A protein surface that mixes exposed hydrocarbon with charged groups poses a double problem: a binder must cover the nonpolar parts closely without depriving the polar ones of partners. The largely helical site considered here, on an anti-sigma factor antagonist from Hydrogenophilales bacterium 28-61-23, is such a surface, and the binder is an antibody Fv.

Target sequence: MQIKLEAAPNKAVLKLNGRFDFHSHRDFRTAYEDAMQETGVHEIVIDFQDVDYLDSSALGMLLLLREKSEAVGKTVSLTGLQGMVKQVLEIANFGKLFTVTG

Starting design: VH: QVQLVQSGAEVKKPGASVKVSCKASGYVFVVFPVNWVRQAPGQGLEWMGWILAIFDETNYAQKVQGRVTMTADTSTSTAYMDLRSLRSDDTAVYYCARLDPDFPGGEGMDFGVWGQGTTVTVSS VL: DIVMTQTPLSLSVTPGQPASISCKSSQSLLNSDGYTSLYWYLQKPGQPPQLLIYEASNRASGVPDRFSGSGSGTDFTLKISRVEAEDVGIYYCMQGLELPYTFGQGTKVEIK

Predicted starting complex, target first:
């Protein structure tokens, strides 16, 4: 999986591309830890538009991100949900844990 | 936080079946596998398999393949292990556990949590 | 299957003295992400196992700092710098690199 960090006003957007699976642990953690250290960032946005697969490890990584972000007073939003990714996140009921935007 | 609470002890005859339940709380049940591990009296730990509820995916140890079925009820956050055609050497304490070796341990997340165990005795 | 071999299988320790347990795997436990998939558990008498060490060297939450894990590749060590009465039980190493997950035979730690 490749990750592109894009800055926006008060936000850091992590654009994910490809397969979000257990091989993505190190790269995903590095990307969101970089975003969490930015003083002007209050919201971390995970963009799934170009993600075609995720496994349970990916879901666990999102839960960990949420916990770490809350510890530093930042929110996590999920966007670009479609296809299998949207179905999986609905089954996991992530709409109760994350802000989901279109 | 994370808790796994198992059903009570069972006494069975050879040839019978046993179904052990494991009720999970304190985490997003469907996201993490529930592992089953058994321990025969005076023996070590033997992994039996796991179920991943979100994909209804199971993996069984070869030794119990064909005799075990692992299921989950997402509405009650409960995993089940059904072991059939019981033999005397199936006498053991059966544990459900969150082992999570593919998930890096993070601060503030509980992993490596085990249920209290369910004693299954198989005797004629 | 990855074979996990513990030594010693039994250890009798005077309170306050150090203890050391070896775990060897039949193949490297380094996964493709650079993490070592080696875990240490303690099973106290009459209790389920409890996690002590994850990824070879990291203490689990609430585990006293007298416990330390080290090693890489195929050779791993659990050390207890000062054994206390509450440390009595059976210690297991586990590999989580490949299914089936496998455990060492266990090392029973007793107080003299």
């Amino acid at each position: 999986m490749q990750i592109k960090l894009e800055a926006a006003p008060n936000k850091a957007v992590l654009k994910l591309n490809g397969r979000f699976d257990f091989h993505s642990h190190r790269d995903f953690r590095t990307a969101y830890e970089d975003a969490m250290q930015e003083t002007g960032v209050h919201e971390i946005v995970i963009d799934f538009q170009d993600v075609d697969y995720l496994d349970s490890s990916a879901l666990g990584m999102l839960l960990l991100l949420r916990e770490k972000s809350e510890a530093v007073g930042k929110t996590v939003s999920l966007t670009g949900l479609q296809g299998m990714v949207k179905q999986v996140l609905e089954i996991a009921n992530f709409g109760k844990l994350f802000t989901v935007t279109g | 936080q994370v808790q796994l609470v198992q059903s009570g002890a069972e006494v069975k005859k050879p040839g019978a079946s046993v179904k052990v339940s494991c009720k999970a709380s304190g985490y997003v049940f469907v996201v993490f596998p529930v592992n089953w591990v058994r321990q025969a009296p005076g023996q070590g730990l033997e992994w039996m398999g796991w179920i991943l509820a979100i994909f209804d995916e199971t993996n069984y140890a070869q030794k119990v393949q064909g005799r075990v079925t692992m299921t989950a009820d997402t509405s009650t956050s409960t995993a089940y292990m059904d072991l059939r055609s019981l033999r005397s050497d199936d006498t053991a304490v059966y544990y459900c556990a969150r082992l999570d070796p593919d998930f890096p341990g993070g601060e503030g997340m509980d992993f490596g949590v085990w249920g209290q165990g369910t004693t299954v005795t198989v005797s004629s | 299957d990855i074979v996990m071999t513990q030594t010693p299988l039994s250890l009798s320790v005077t309170p306050g003295q150090p203890a050391s347990i070896s775990c060897k795997s039949s193949q490297s436990l380094l996964n493709s992400d650079g993490y070592t998939s080696l875990y240490w558990y303690l099973q106290k008498p009459g209790q389920p196992p409890q996690l002590l060490i994850y990824e070879a060297s990291n203490r689990a939450s609430g585990v006293p700092d007298r416990f330390s894990g080290s090693g890489s590749g195929t050779d791993f060590t659990l050390k207890i710098s000062r054994v206390e009465a509450e440390d009595v039980g059976i210690y297991y190493c586990m590999q989580g690199l490949e299914l089936p997950y496998t455990f060492g035979q266990g090392t029973k730690v007793e107080i003299k």

All structures described here, and all gains, losses and ties in affinity, are estimates from computation rather than measurements. Numbering runs sequentially along each chain, without a standard antibody scheme. Binder residues carry the prefix VH or VL, and unprefixed residues belong to the target.

At the outset, CDR-H1 covers Leu59, Gly60, Leu63, Ala92 and Phe94, while CDR-H2 rests on Asp55, Ser56, Val88 and Ile91. CDR-H3 reaches His25, Gly60, Met61 and Leu64, and CDR-L1 meets His23 and Arg26. Each step modifies the working design, the best obtained so far, and is judged against it.

In the first step, VH Met109Pro gives a predicted affinity about equal to that of the working design. The CDR-H3 methionine lies against Leu64, whereas proline makes no lasting contact. The pose shifts: VH Pro104 leaves His25, but VH Glu107 meets Phe22, VL Tyr35 meets Arg26, and VL Glu55 forms a salt bridge with Arg26. These changes may offset one another. The methionine stays.

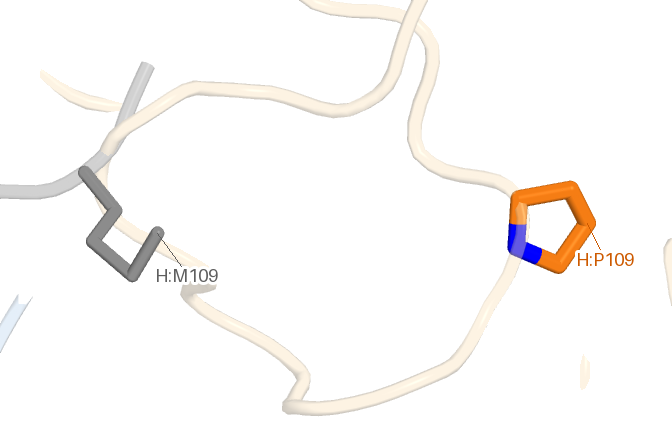
VH Met109Pro, with the old binder laid onto the new pose and no target residue near enough to draw; close-ups show old side chains gray, new ones orange and target residues blue. Only one of the repeated predictions is pictured each time, with dashes for its possible hydrogen bonds; a bond that most other predictions lack is treated as absent in the text.

With VH Phe103Ile and VL Tyr35Ile, the modelled association deteriorates sharply. VH Phe103, in CDR-H3, spreads over Gly60, Met61 and Leu64, while VL Tyr35 has no steady partner at this stage. The variant has no reliable pose. A flat ring may cover the helix at glycine better than a branched chain does, but the paired replacements cannot be separated.

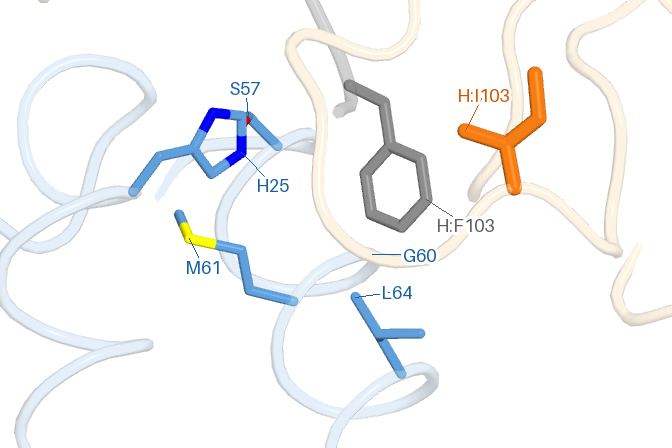
VH Phe103Ile overlaid on the earlier pose, near His25, Ser57, Gly60, Met61 and Leu64.

If the binder acquires VH Ile54Asp and VH Phe103Gln, the complex is expected to be far less stable. VH Ile54, in CDR-H2, normally touches Val88 and Ile91. Both replacements put polar groups where hydrocarbon met a nonpolar surface. The cost of stripping water from such groups could explain why no dependable pose emerges.

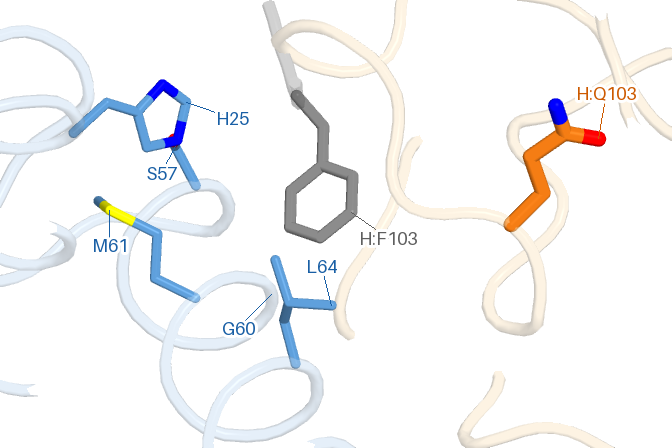
VH Phe103Gln overlaid on the earlier pose, beside His25, Ser57, Gly60, Met61 and Leu64.

The VH Phe55Tyr replacement is predicted to be roughly neutral for affinity. This CDR-H2 ring keeps its contacts with Asp55 and Val88, and the added hydroxyl hydrogen-bonds to the backbone of Leu54. VH Phe103 meanwhile exchanges Leu64 for Ser57. The new bond may merely repay the hydroxyl's lost bonds to water, and phenylalanine is retained.

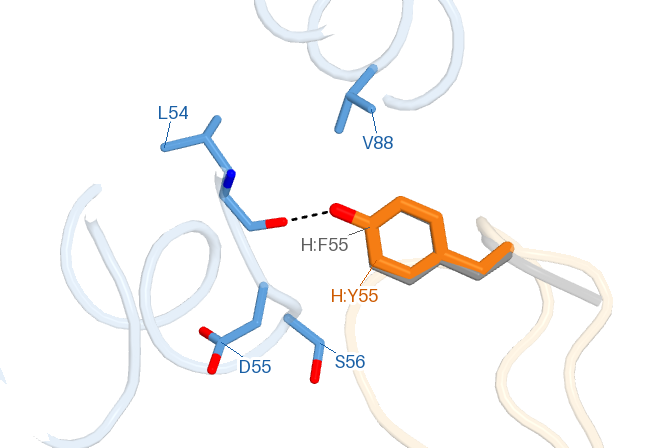
VH Phe55Tyr with Leu54, Asp55, Ser56 and Val88.

For the variant carrying VH Phe32Leu and VH Leu52Ile, computed affinity falls far below that of the working design. The CDR-H1 phenylalanine covers Gly60 and Leu63, and the CDR-H2 leucine rests on Ser56. Both positions remain nonpolar, yet the variant cannot be placed with confidence. Shape therefore seems to matter at one or both.

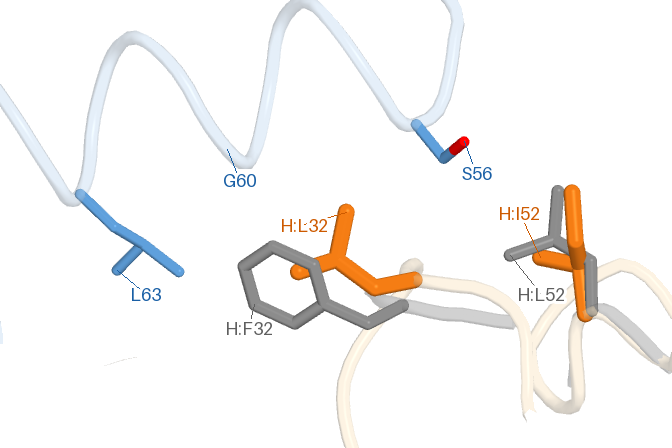
VH Phe32Leu and VH Leu52Ile overlaid on the earlier pose, with Ser56, Gly60 and Leu63.

With VL Asp33Glu, the predicted association improves. The CDR-L1 aspartate touches His23 and makes a backbone hydrogen bond with Arg26. Glutamate preserves these, reaches Phe22 and adds a hydrogen bond to the backbone of Arg26, presumably because the same charge now sits on a longer arm. Elsewhere, VH Asp102 gains a backbone hydrogen bond with Ser57, and VH Phe55 and VH Phe103 meet Ser56, although the latter releases Leu64. This variant becomes the working design.

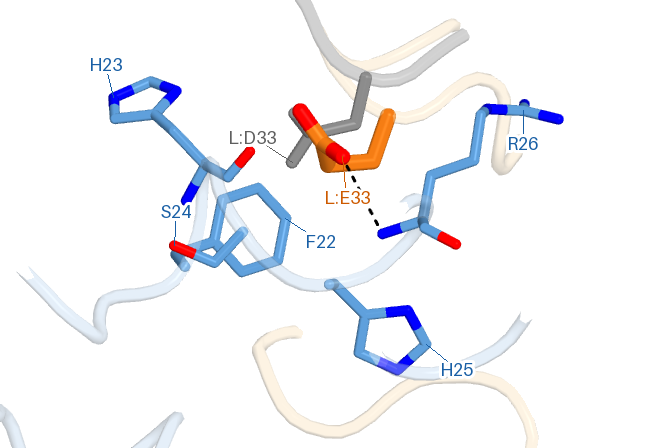
VL Asp33Glu alongside Phe22, His23, Ser24, His25 and Arg26.

On introducing VH Ile54Phe, the complex is expected to lose much of its stability. Isoleucine fits against Val88 and Ile91, but phenylalanine yields no credible pose. Since this replacement stands alone, hydrophobicity is evidently insufficient here. The rigid ring is probably too bulky for the space.

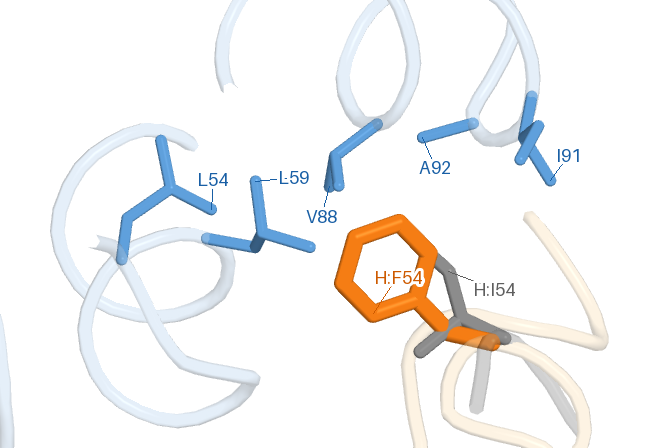
VH Ile54Phe overlaid on the earlier pose, among Leu54, Leu59, Val88, Ile91 and Ala92.

Together, VH Pro101Ile, VH Phe111Lys and VL Gly34Gln enhance predicted affinity. Neither CDR-H3 position holds a steady contact before or after this step, and the CDR-L1 glutamine only grazes Arg26, as glycine did. VH Ile54 does extend its packing to Leu59. The contacts explain little of the gain, which may come from altered loop conformation. All three replacements are carried forward.

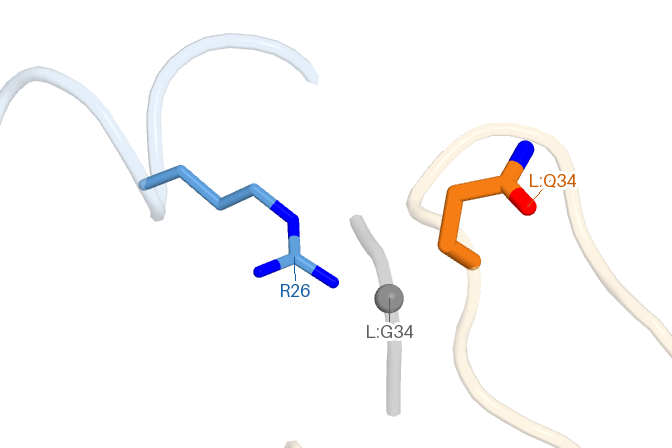
VL Gly34Gln next to Arg26.

In the variant with VH Leu52Met and VH Gly106Leu, modelled affinity is lower than in the working design. Methionine rests on Ser56 just as leucine did. In CDR-H3, VH Gly106 brushes Leu64, and its replacement merely brushes Gly60 as well, while VL Glu33 gains His25. No lost contact accounts for the decline, though removing a glycine could strain the loop.

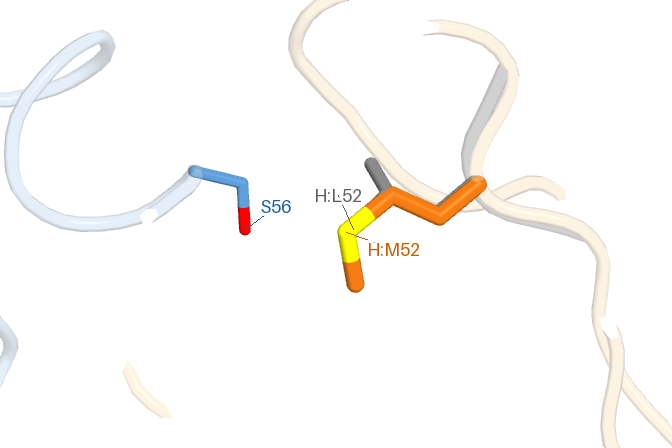
VH Leu52Met beside Ser56.

With VH Val31Gln, the computed association weakens greatly. This CDR-H1 valine nestles among Leu59, Leu63 and Phe94, and its replacement leaves no trustworthy pose. Glutamine is longer and brings an amide to side chains that cannot hydrogen-bond with it, so both size and polarity are plausible causes.

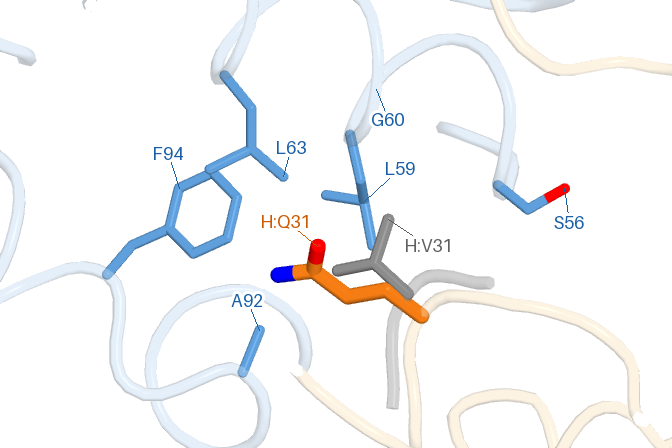
VH Val31Gln with Ser56, Leu59, Gly60, Leu63, Ala92 and Phe94.

Should the binder take on VH Phe32Val, the complex is predicted to be much less stable. The ring leans on Leu63 in the working design, and with valine the pose becomes uncertain. A short side chain probably cannot span the same gap, a reading consistent with the earlier variant that placed leucine here.

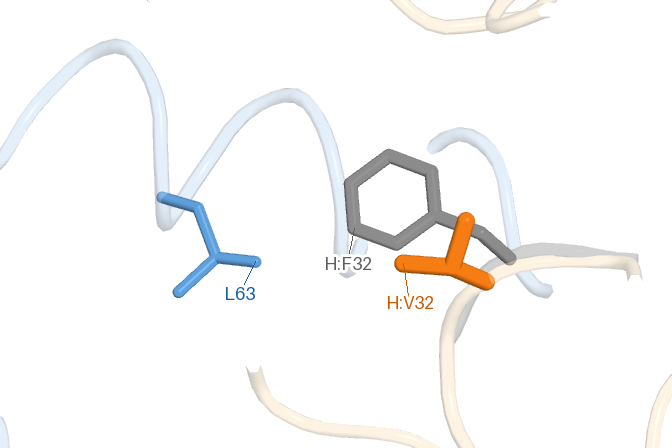
VH Phe32Val near Leu63.

The VH Phe55Tyr replacement, made now in the current working design, leaves predicted affinity about level. Tyrosine again hydrogen-bonds to the Leu54 backbone and keeps Asp55 and Val88, but lacks a contact that phenylalanine now makes with Met84. An extra hydrogen bond need not bring a net benefit, and the working design is unchanged.

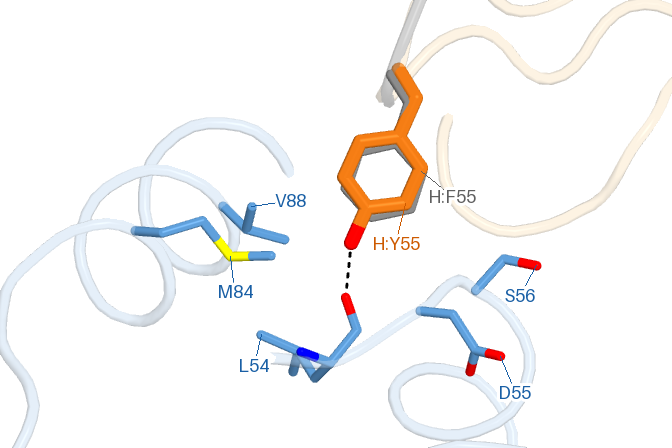
VH Phe55Tyr among Leu54, Asp55, Ser56, Met84 and Val88.

For the variant bearing VH Gly108Val and VH Asp110Glu, computed affinity rises above that of the working design. Neither CDR-H3 position does much directly: the first trades a glancing touch on Glu67 for one on Gly60, and the second has no steady partner in either form. Their neighbor VH Glu107, however, now lies against Leu64 and forms salt bridges with Arg29 and Lys68. The pair may reshape the loop so as to present this carboxylate, and both are kept.

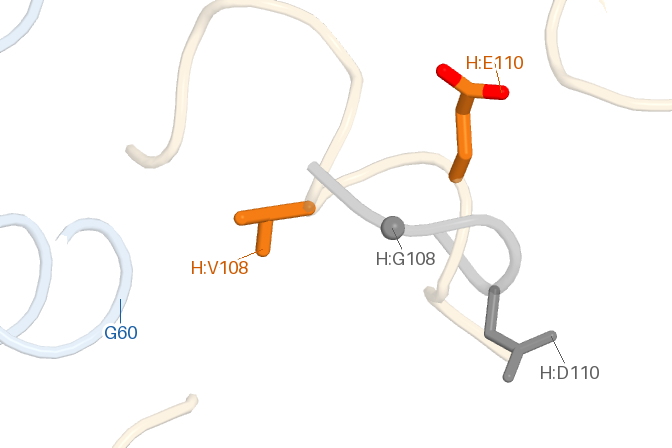
VH Gly108Val and VH Asp110Glu near Gly60, with the old binder laid onto the new pose.

With VH Glu107Trp, the predicted association deteriorates. Tryptophan packs broadly across Arg29, Tyr32, Met61 and Leu64, but gives up the salt bridges to Arg29 and Lys68. Charge complementarity appears to be worth more at this position than added nonpolar coverage.

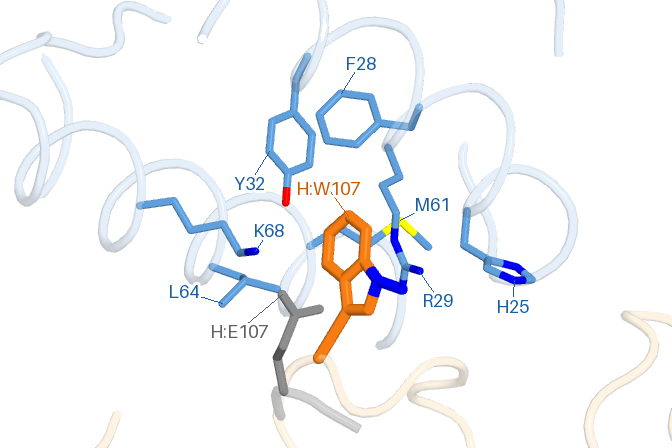
VH Glu107Trp amid His25, Phe28, Arg29, Tyr32, Met61, Leu64 and Lys68.

If VH Phe103Lys, VH Pro104Leu and VL Glu33Asp are introduced together, the complex is expected to be far less stable. Lysine stays on Ser56 and Ser57 and hydrogen-bonds with both, but loses the ring's contact with Gly60. Leucine keeps the proline's contact with His25 while trading Phe22 for Met61. Aspartate retains the hydrogen bonds with His23 and Arg26 but no longer packs against His23. The new polar bonds apparently fail to compensate, although no single replacement can be blamed.

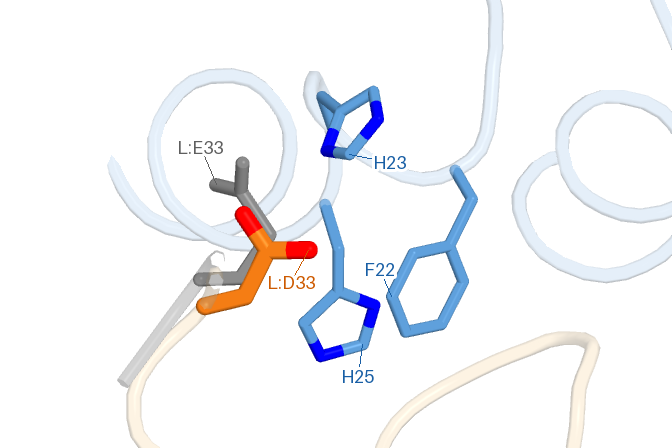
VL Glu33Asp with Phe22, His23 and His25.

The VH Val31Leu and VH Phe55Leu replacements greatly reduce modelled affinity. One enlarges the side chain lodged among Leu59, Leu63 and Phe94, and the other removes the ring from Asp55 and Val88. No well-defined pose results. Crowding at the first site would agree with the outcome of VH Val31Gln, but lost coverage at the second is also possible.

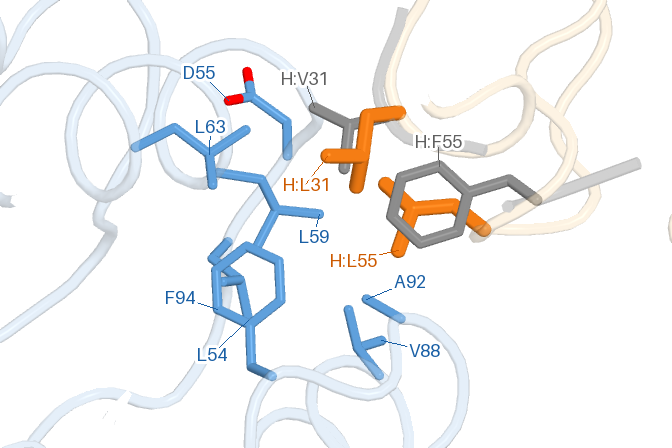
VH Val31Leu and VH Phe55Leu with Leu54, Asp55, Leu59, Leu63, Val88, Ala92 and Phe94.

In the variant with VH Pro104Arg and VL Tyr35Thr, predicted affinity drops far below that of the working design. Arginine abandons the proline's place on Phe22 and His25 for Ser57 and Gly60. The CDR-L1 tyrosine by now hydrogen-bonds to His25 and lies against His25 and Arg26, whereas threonine has no steady contact. The VH Asp102 bond with Ser57 and the VH Glu107 salt bridge with Arg29 also vanish, suggesting that the disturbance spreads along CDR-H3.

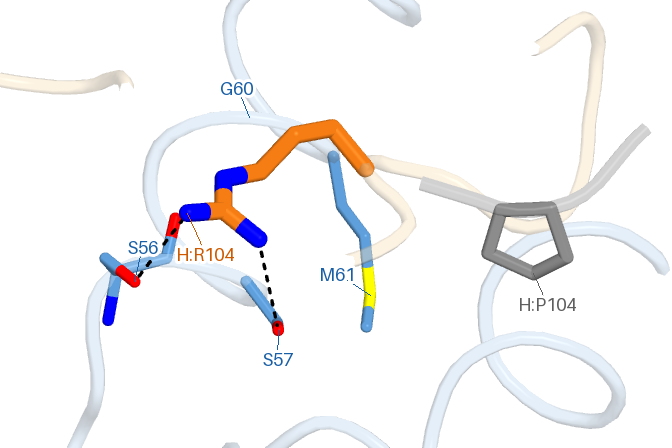
VH Pro104Arg near Ser56, Ser57, Gly60 and Met61, with the old binder laid onto the new pose.

With VH Asp102Tyr, VH Phe103Gln and VL Asn31Ile, the computed association worsens markedly. Tyrosine loses the backbone hydrogen bond with Ser57, and glutamine only skims Phe22 and Ser57 where the ring covered Ser56, Ser57 and Gly60. In CDR-L1, isoleucine loses the asparagine's faint touch on Phe22. Although VL Gln34 gains a hydrogen bond to Arg26, VL Glu33 lets go of Phe22 and His23, so both loops seem to loosen.

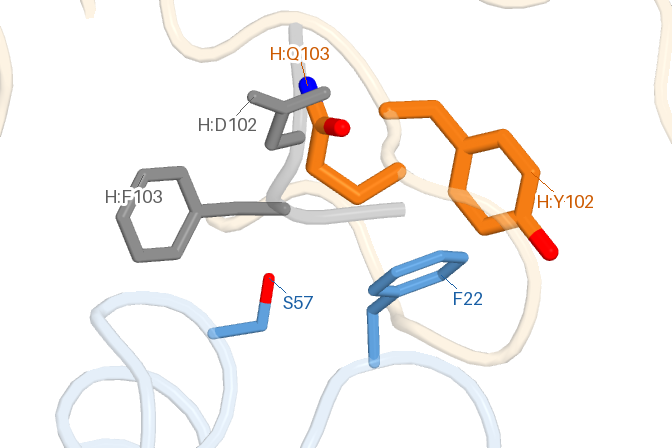
VH Asp102Tyr and VH Phe103Gln near Phe22 and Ser57, with the old binder laid onto the new pose.

The best design overall combines VL Asp33Glu and VL Gly34Gln with VH Pro101Ile, VH Gly108Val, VH Asp110Glu and VH Phe111Lys. It is predicted to bind far better than the starting design, with a confidently modelled interface in which VH Lys111, at first without a partner, forms a salt bridge with Glu67.

Final design: VH: QVQLVQSGAEVKKPGASVKVSCKASGYVFVVFPVNWVRQAPGQGLEWMGWILAIFDETNYAQKVQGRVTMTADTSTSTAYMDLRSLRSDDTAVYYCARLDIDFPGGEVMEKGVWGQGTTVTVSS VL: DIVMTQTPLSLSVTPGQPASISCKSSQSLLNSEQYTSLYWYLQKPGQPPQLLIYEASNRASGVPDRFSGSGSGTDFTLKISRVEAEDVGIYYCMQGLELPYTFGQGTKVEIK

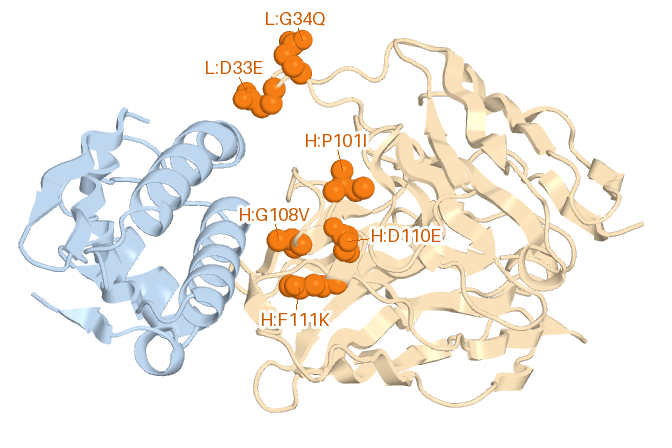
The whole final complex, with the target pale blue, the binder pale orange and side chains that differ from the start as orange spheres.

For this target, the predictions favor a closely fitted nonpolar center. They call for a small branched side chain at VH 31 against Leu59, Leu63 and Phe94, phenylalanine at VH 32 over Gly60 and Leu63, and isoleucine at VH 54 against Leu59, Val88, Ile91 and Ala92. Either phenylalanine or tyrosine serves at VH 55. They also support keeping VH Leu52, VH Asp102, VH Phe103, VH Pro104 and VL Tyr35, although these are only ever replaced in combination.

Around that center, the predictions favor polar groups with enough reach: glutamate at VL 33 for Phe22, His23 and Arg26, and glutamate at VH 107 between Arg29 and Lys68. Nearby CDR-H3 positions with little contact of their own are reasonable places to vary. The changes to avoid are polar or oversized side chains in the nonpolar center, smaller substitutes for its aromatic rings, and bulk gained at the expense of salt bridges.